# Fitting a minibinder to a KTSC domain-containing protein

A surface that mixes oily and charged groups poses a problem of bookkeeping. Covering nonpolar side chains is usually favorable, but every polar group stripped of water needs a new partner. The target here, a KTSC domain-containing protein, presents such a mixture across its strands and loops, and the binder is a 92-residue minibinder. All structures and binding outcomes below are computed rather than measured.

Target sequence: MEVIKELEKEFIKNKERFVQIGYNPQTKVYLYKRIFPRGAIVYEVFKRRINKRFNCISYPGGNAFGYWALTFPKYEQAKYYLDNGFIKPS

Starting binder: DSDFNFEAKDPNTPVNYTKKQKKRAKKIVKFLRKLLGPKISIRYYPIGKLLVVVSKEDLKKLLKSGKNLNITVYQNDPKAEDVFITIPLDLN

Co-folded model of the target and the binder:
Amino acid sequence: MEVIKELEKEFIKNKERFVQIGYNPQTKVYLYKRIFPRGAIVYEVFKRRINKRFNCISYPGGNAFGYWALTFPKYEQAKYYLDNGFIKPS
Amino acid sequence: DSDFNFEAKDPNTPVNYTKKQKKRAKKIVKFLRKLLGPKISIRYYPIGKLLVVVSKEDLKKLLKSGKNLNITVYQNDPKAEDVFITIPLDLN
């Protein structure tokens, strides 16, 4: 019986701390706070995508950005996509 | 794992970069990683730009390099030692 491994709410990768601050089940968009070692913070949003090969939800790699993941310096920019899905602002 | 290998297109993607923009992005990424190291954070930013996170020291090095990339610097916390820069992908 296969179970989908969900994303961790908080983790460290390459000395950067990632904190899930939202998931919207209607839009299927995650919002993570990505905290750099020297204090910069970006807000990353991405579509929930099941990796069927490994039965998990993976954090997007860099090549996803601009396609099914987006990065923003301001919370409100990212919040738009959390709330509305990947739809261009008017 | 290359940050700039493009995945298959998603028709609902809000951002569509041109072939010229992607080619320019690859050149800029190669330059920045040669100058500043292979692990700097570089992402496509939705409005035809790259978003790069650098230390203040690395920004100084970039500015001293003399490469004209038309950068804009942003900082969301004045106490942070990292800053954001954006780099346009369109020339002219």

Each trial makes one or more substitutions in the incumbent, the best binder so far, and is compared with it. The first incumbent is the starting design, which has no reliably predicted position on the target.

## The binder's loops and first two strands

What does F6Y+E81D do to the starting design? It ranks worse and is dropped. Both substitutions lie in binder loops: one adds a hydroxyl to an aromatic ring, and the other shortens an acidic side chain. Neither design is placed with confidence, so contacts cannot explain the difference.

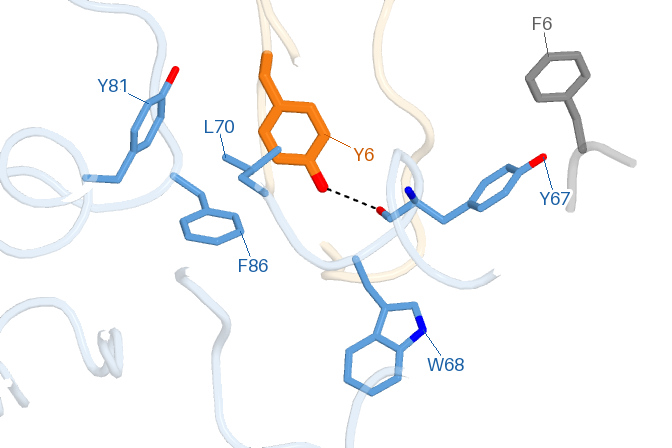
F6Y near target Tyr67, Trp68 and Leu70, with the old binder laid onto the new pose, the old side chain gray, the new one orange and target residues blue. Each close-up shows one of several predicted models, with close polar atoms joined by dashes; the text counts only contacts that most of the models share.

How does S41E+Y45Q fare? It comes out far ahead in the prediction and becomes the incumbent. The binder now has a credible pose. Its loop residue Glu41 forms a salt bridge with target Arg34, despite lying near the target's acidic Glu16 and Glu44. On the binder's first strand, Gln45 hydrogen-bonds to the backbone of target Thr71 and rests against Phe72. These polar pairings plausibly fix the alignment, though this trial cannot divide the credit.

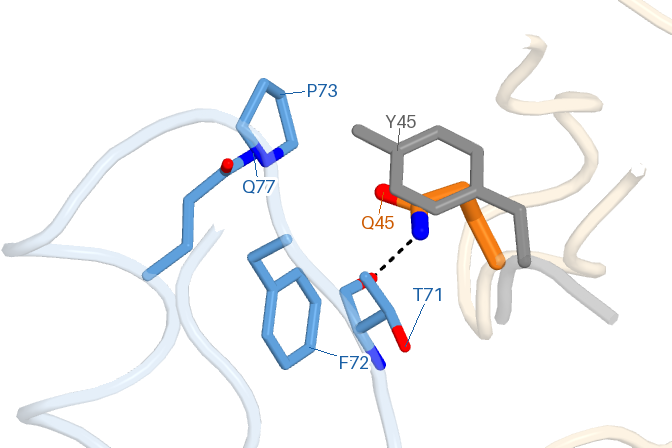
Y45Q beside target Thr71, Phe72 and Pro73.

What follows from R43Y+L51Y, which puts a tyrosine on each of the first two strands? The result is a large predicted loss. In the incumbent, Arg43 lies against target Phe65 and Thr71 and hydrogen-bonds to the latter, although the target's like-charged Arg34 is close. Binder Leu51 covers target Thr71, Phe72 and Pro73. With the tyrosines, no dependable pose remains. Rigid rings may fit poorly here, but either substitution could be responsible.

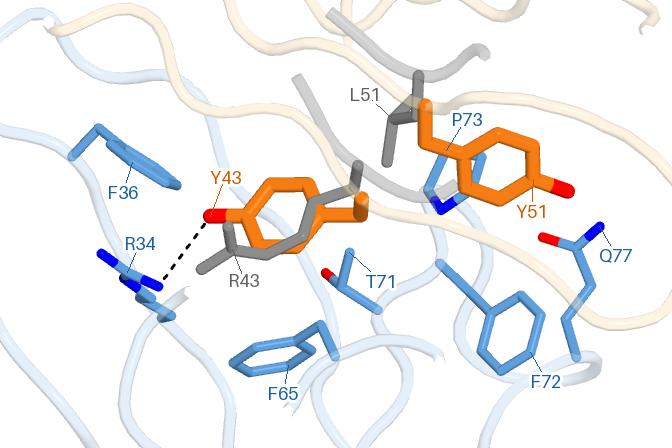
R43Y+L51Y with target Arg34, Phe65, Thr71, Phe72 and Pro73.

Where does E41N+A80N rank? It ranks far worse, and its placement becomes uncertain. Asparagine at binder position 41 lacks the charge that pairs with target Arg34. At loop position 80, it puts a larger, polar group where alanine sits against target Gly39. Either change could hurt.

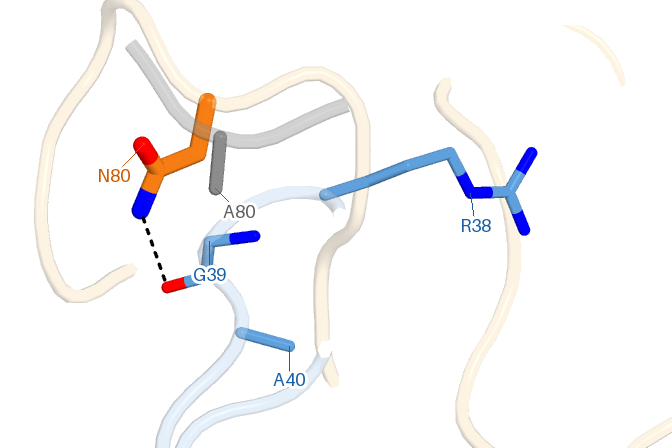
A80N near target Arg38, Gly39 and Ala40.

## Along the target's loops

What comes of the larger aromatic side chains in N16Y+Y74W? The pair comes out behind in the prediction. Binder loop residue Asn16 only grazes target Lys88, whereas Tyr16 packs against it. On the third strand, Trp74 keeps the contacts of Tyr74 with target Pro73 and Lys74. Elsewhere, binder Asp10 gains a salt bridge to target Lys47, and binder Pro14 trades target Tyr67 for Tyr81. However, binder Val15 loses its backbone hydrogen bond with target Gly66, and binder Leu51 leaves target Phe72. The new contacts seem not to repay those lost.

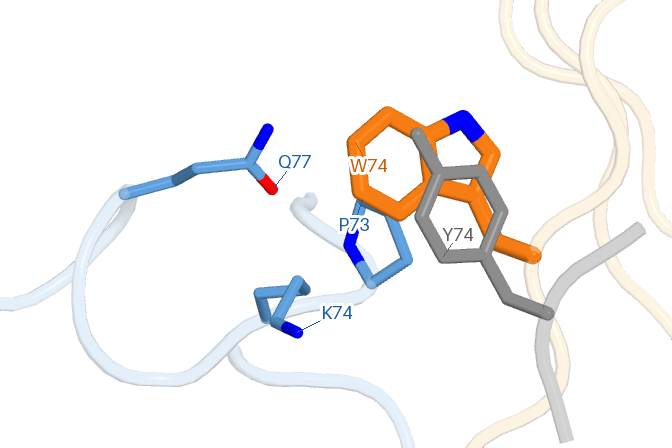
Y74W beside target Pro73, Lys74 and Gln77.

How does N5M+E81D compare with the incumbent? It ranks worse. Binder Asn5 has a backbone hydrogen bond to target Tyr67, which Met5 merely brushes. Binder Asp81 retains the packing and salt bridge of Glu81 with target Arg38 but loses the hydrogen bond between their backbones. Some packing on target Thr71 and Phe72 also goes. Both loop sites thus give up a hydrogen bond, and either may matter.

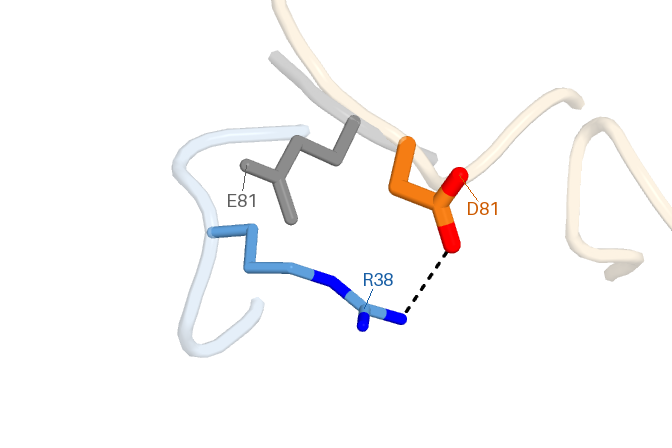
E81D, made together with N5M, beside target Arg38.

## Around target Tyr67, Phe72 and Arg38

What happens when Q45V makes a first-strand position nonpolar? The design falls far behind in the prediction and can no longer be placed reliably. Valine's short, branched side chain cannot replace the hydrogen bond from binder Gln45 to the backbone of target Thr71, and it may not reach Phe72. Since the tyrosine-bearing start also lacks a clear pose, the site appears to suit a slender side chain with a polar tip.

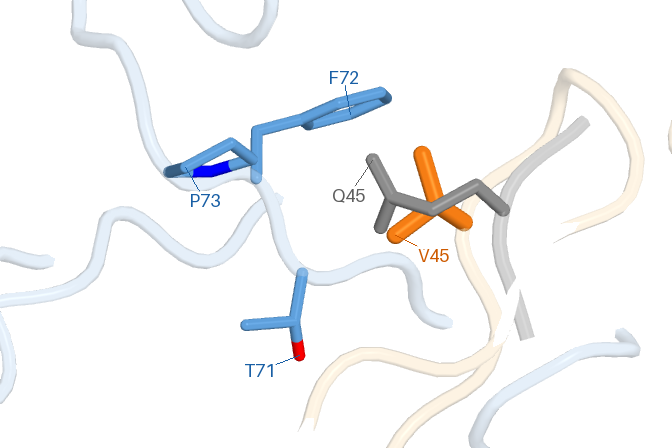
Q45V near target Thr71, Phe72 and Pro73.

How does P46I, in the adjoining loop, affect the ranking? It brings a large predicted loss. Binder Pro46 nestles against target Leu70 and Phe72, while Ile46 finds no lasting contact. The binder shifts, losing the contacts of its Thr13, Pro14 and Val15 with target Tyr67, Leu70 and Gly66, respectively. Proline's ring probably supplies both a compact packing surface and a backbone restraint that isoleucine lacks.

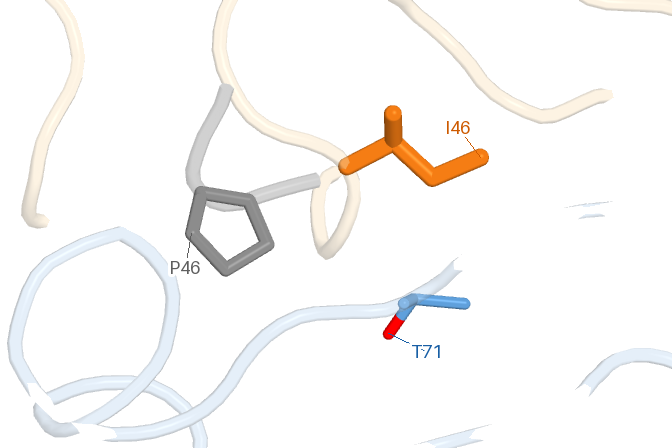
P46I near target Thr71, with the old binder laid onto the new pose.

What is the effect of A8L in the binder's N-terminal loop? It ranks far worse. Binder Ala8 hardly reaches target Tyr67, whereas Leu8 packs against it, and binder Glu41 is no longer close to the like charge of target Glu44. Both changes look harmless or helpful, so the contacts do not explain this result.

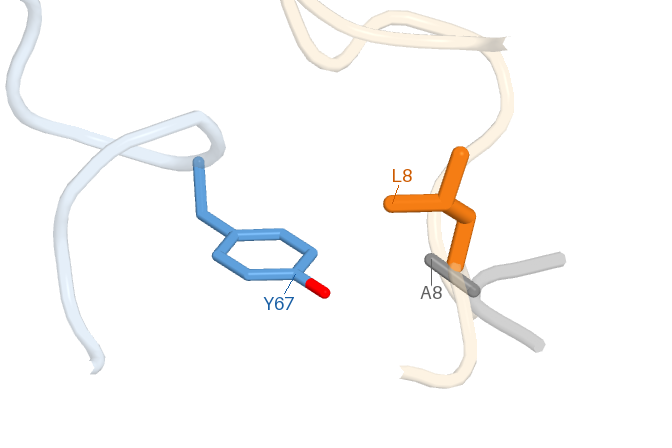
A8L beside target Tyr67.

What does E81D do on its own? It comes out behind in the prediction. The shorter acid again keeps the salt bridge and packing with target Arg38 while losing the backbone hydrogen bond. Glutamate's extra methylene may let the charges meet without pulling the loop out of line. This substitution is enough for a predicted loss, so the effects of F6Y and N5M remain unknown.

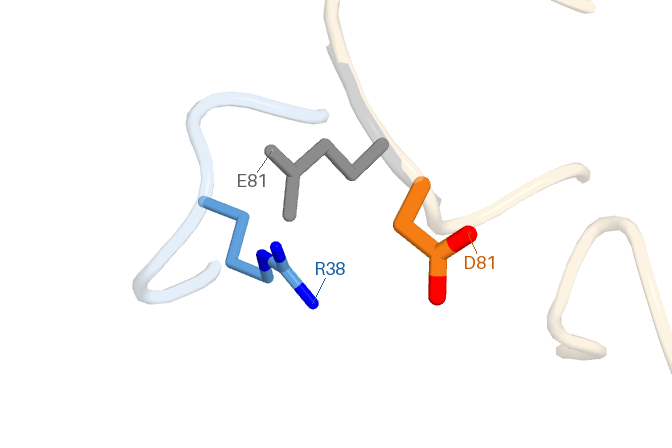
E81D alone beside target Arg38.

How does A8I, with its branch closer to the backbone, fare? It is a large predicted loss. The light contact of binder Ala8 with target Tyr67 gives way to a complex with no trustworthy pose. Together with A8L, this suggests that position 8 suits a small residue, perhaps because of the loop's shape.

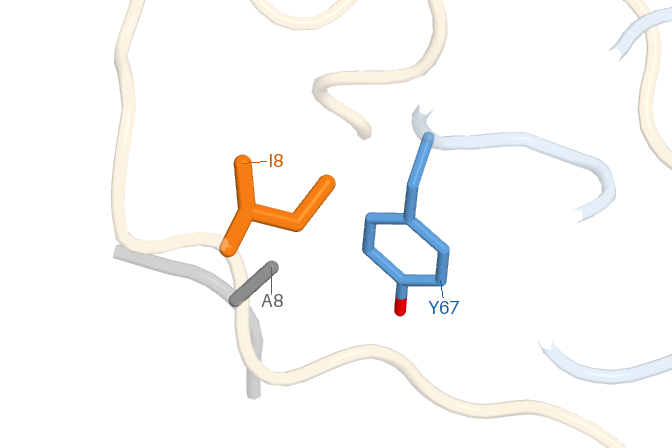
A8I near target Tyr67.

Where does P46M, with a flexible side chain, leave the design? It ranks far worse. Binder Met46 still touches target Phe72 but loses proline's contact with Leu70. The pose moves, breaking the backbone bond from binder Val15 to target Gly66 and the salt bridge from binder Glu41 to target Arg34. As with isoleucine, nonpolar character alone seems unable to stand in for proline's geometry.

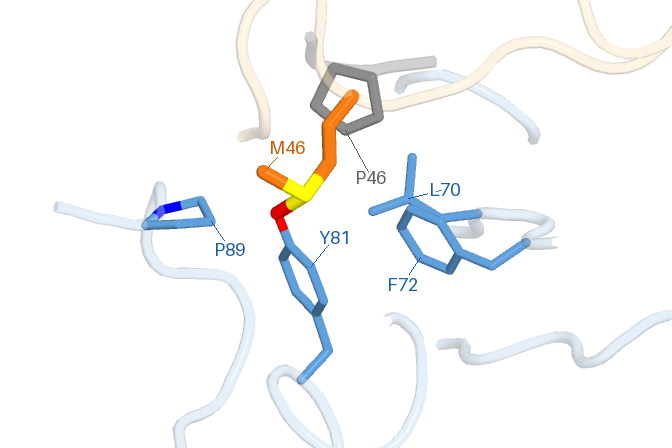
P46M among target Leu70, Phe72, Tyr81 and Pro89.

## The target strands from Arg34 to Val42

What results when D82A removes a charge from the binder's fourth strand? It gives a predicted gain and joins S41E+Y45Q in the incumbent. Binder Asp82 packs against target Arg38 and forms a salt bridge with it, whereas Ala82 contacts target Phe36. Nearby, binder Ala80 moves from target Gly39 to Ala40, and binder Glu81 loses its backbone bond to target Arg38, so that bond alone does not decide the ranking. Binder Glu41 also ends up clear of target Glu16. A methyl group may suit the aromatic neighbor better than a carboxylate, especially with binder Glu81 already supplying a negative charge.

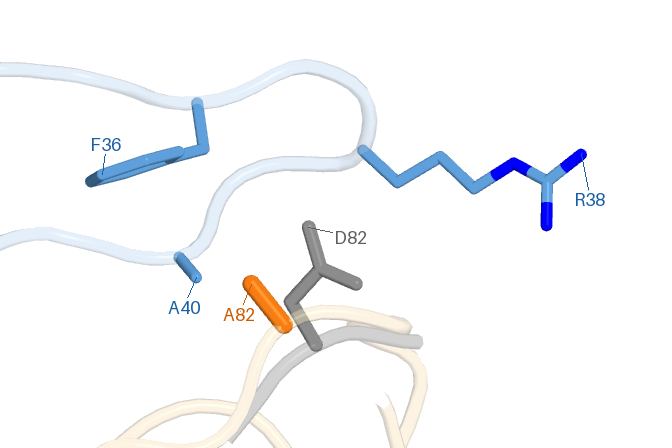
D82A with target Phe36, Arg38 and Ala40.

How does E41D, which shortens the side chain but keeps its charge, compare? It comes out far behind in the prediction. Binder Glu41 bridges to target Arg34, while the aspartate variant has no convincing pose. The likely lesson is that the carboxylate needs glutamate's reach.

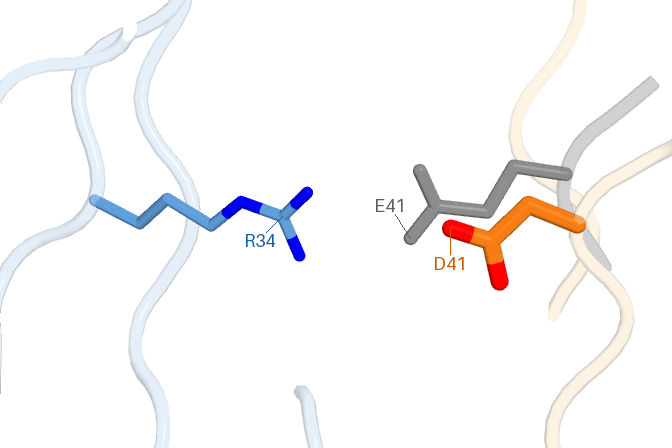
E41D near target Arg34.

What does reversing that charge with E41K do? It ranks far worse, again without a reliable placement. Lysine would remove the repulsion from target Glu44, but it sets a positive charge where the salt bridge to target Arg34 forms. The pairing with arginine appears to matter more.

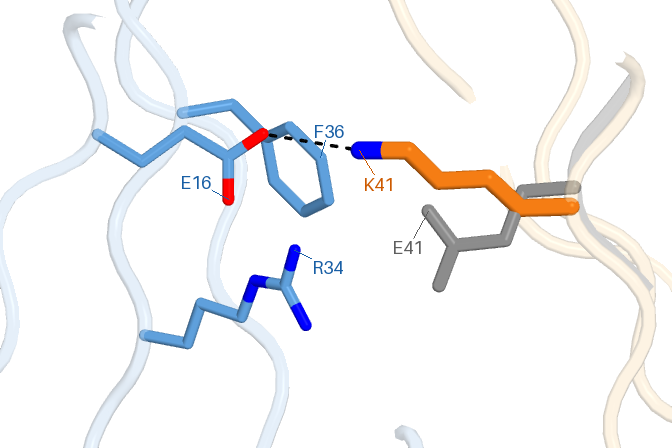
E41K with target Glu16, Arg34 and Phe36.

What comes of F84V on the fourth strand? It yields a large predicted gain and is carried forward. Binder Phe84 spreads across target Phe36, Ala40, Ile41 and Val42, while Val84 touches only Val42. Binder Glu81 recovers its backbone bond with target Arg38, and binder Ala80 returns to target Gly39. Binder Asn76 exchanges a hydrogen bond to target Ile41 for packing, and binder Gln45 comes off target Phe72. The bulky ring may have kept neighboring segments from settling, in which case fit counts for more than the spread of one side chain's contacts.

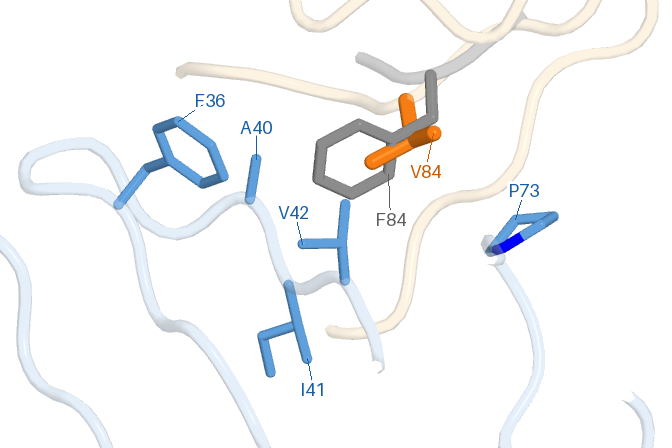
F84V among target Phe36, Ala40, Ile41 and Val42.

## The target's Gly66 loop and Arg34

How does T13F+Q45D fare against this incumbent? It ranks far worse. Binder loop residue Thr13 rests on target Tyr67, whereas Phe13 contacts the whole stretch from Gly66 to Leu70, as well as Phe86. Binder Asp45 loses glutamine's hydrogen bond to target Thr71 and only skims Pro73. The binder repositions, separating its Phe4 and Val15 from target Gly66. The earlier Q45V result makes position 45 a suspect, but the new ring could also displace the loop.

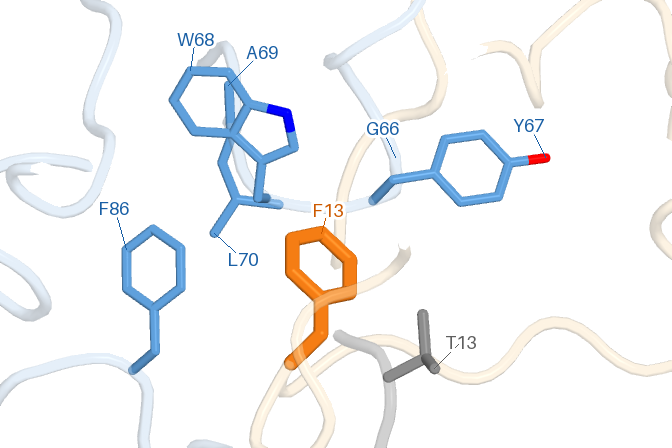
T13F with target Gly66, Tyr67, Trp68, Leu70 and Phe86.

What happens when E41S restores the starting residue? The outcome is a large predicted loss. Binder Ser41 touches target Phe36 but cannot form the salt bridge with Arg34. In the altered pose, binder Phe4 and Asn5 let go of target Tyr67, while binder Phe6 settles against target Lys13 and Phe18. This single substitution supports the inference that Glu41 helps orient the entire binder.

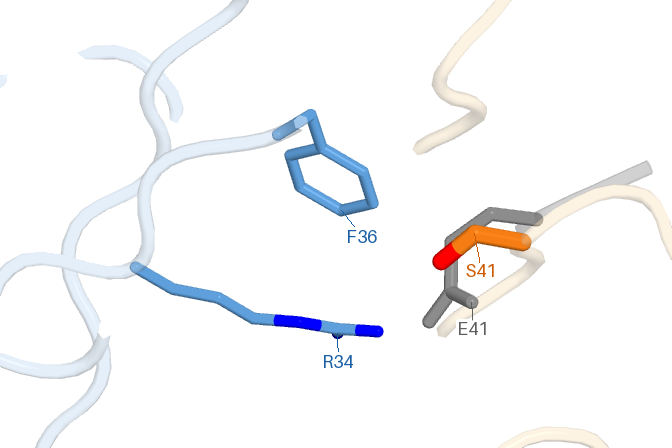
E41S near target Arg34 and Phe36.

## The interface as a whole

The best design carries S41E+Y45Q+D82A+F84V. It ranks far better than the start, and its interface is predicted with confidence.

Final binder: DSDFNFEAKDPNTPVNYTKKQKKRAKKIVKFLRKLLGPKIEIRYQPIGKLLVVVSKEDLKKLLKSGKNLNITVYQNDPKAEAVVITIPLDLN

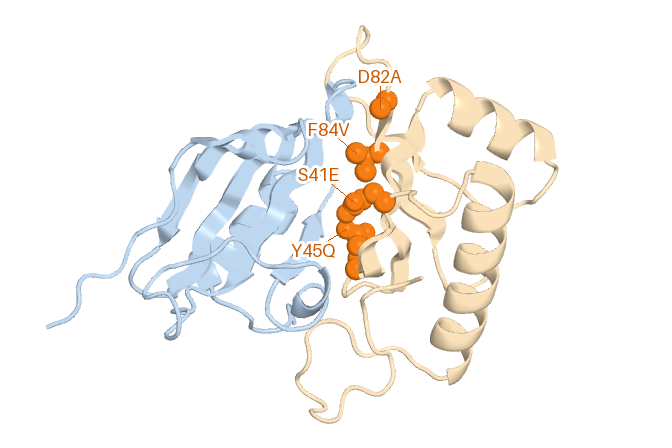
The final complex, with the target pale blue, the binder pale orange and side chains that differ from the start as orange spheres.

The predictions favor polar side chains of sufficient length at particular binder positions: glutamate at 41 for target Arg34, glutamine at 45 for the backbone of target Thr71, and glutamate at 81 for target Arg38. They favor compact nonpolar residues alongside these: proline at 46 against target Leu70 and Phe72, valine at 84 against target Val42, and alanine at 82, which in the final complex packs against target Arg38 and shares a backbone hydrogen bond with it.

The preferred design also keeps binder Arg43 and Leu51 over target Thr71, although these are tested only together. Its N-terminal loop lies along target Gly66 and Tyr67, with a small alanine at binder position 8. The predictions disfavor shortening either glutamate, removing or reversing the charge at 41, giving up the amide at 45 or the proline at 46, and adding bulk at 8 or 84 merely to touch more of the target.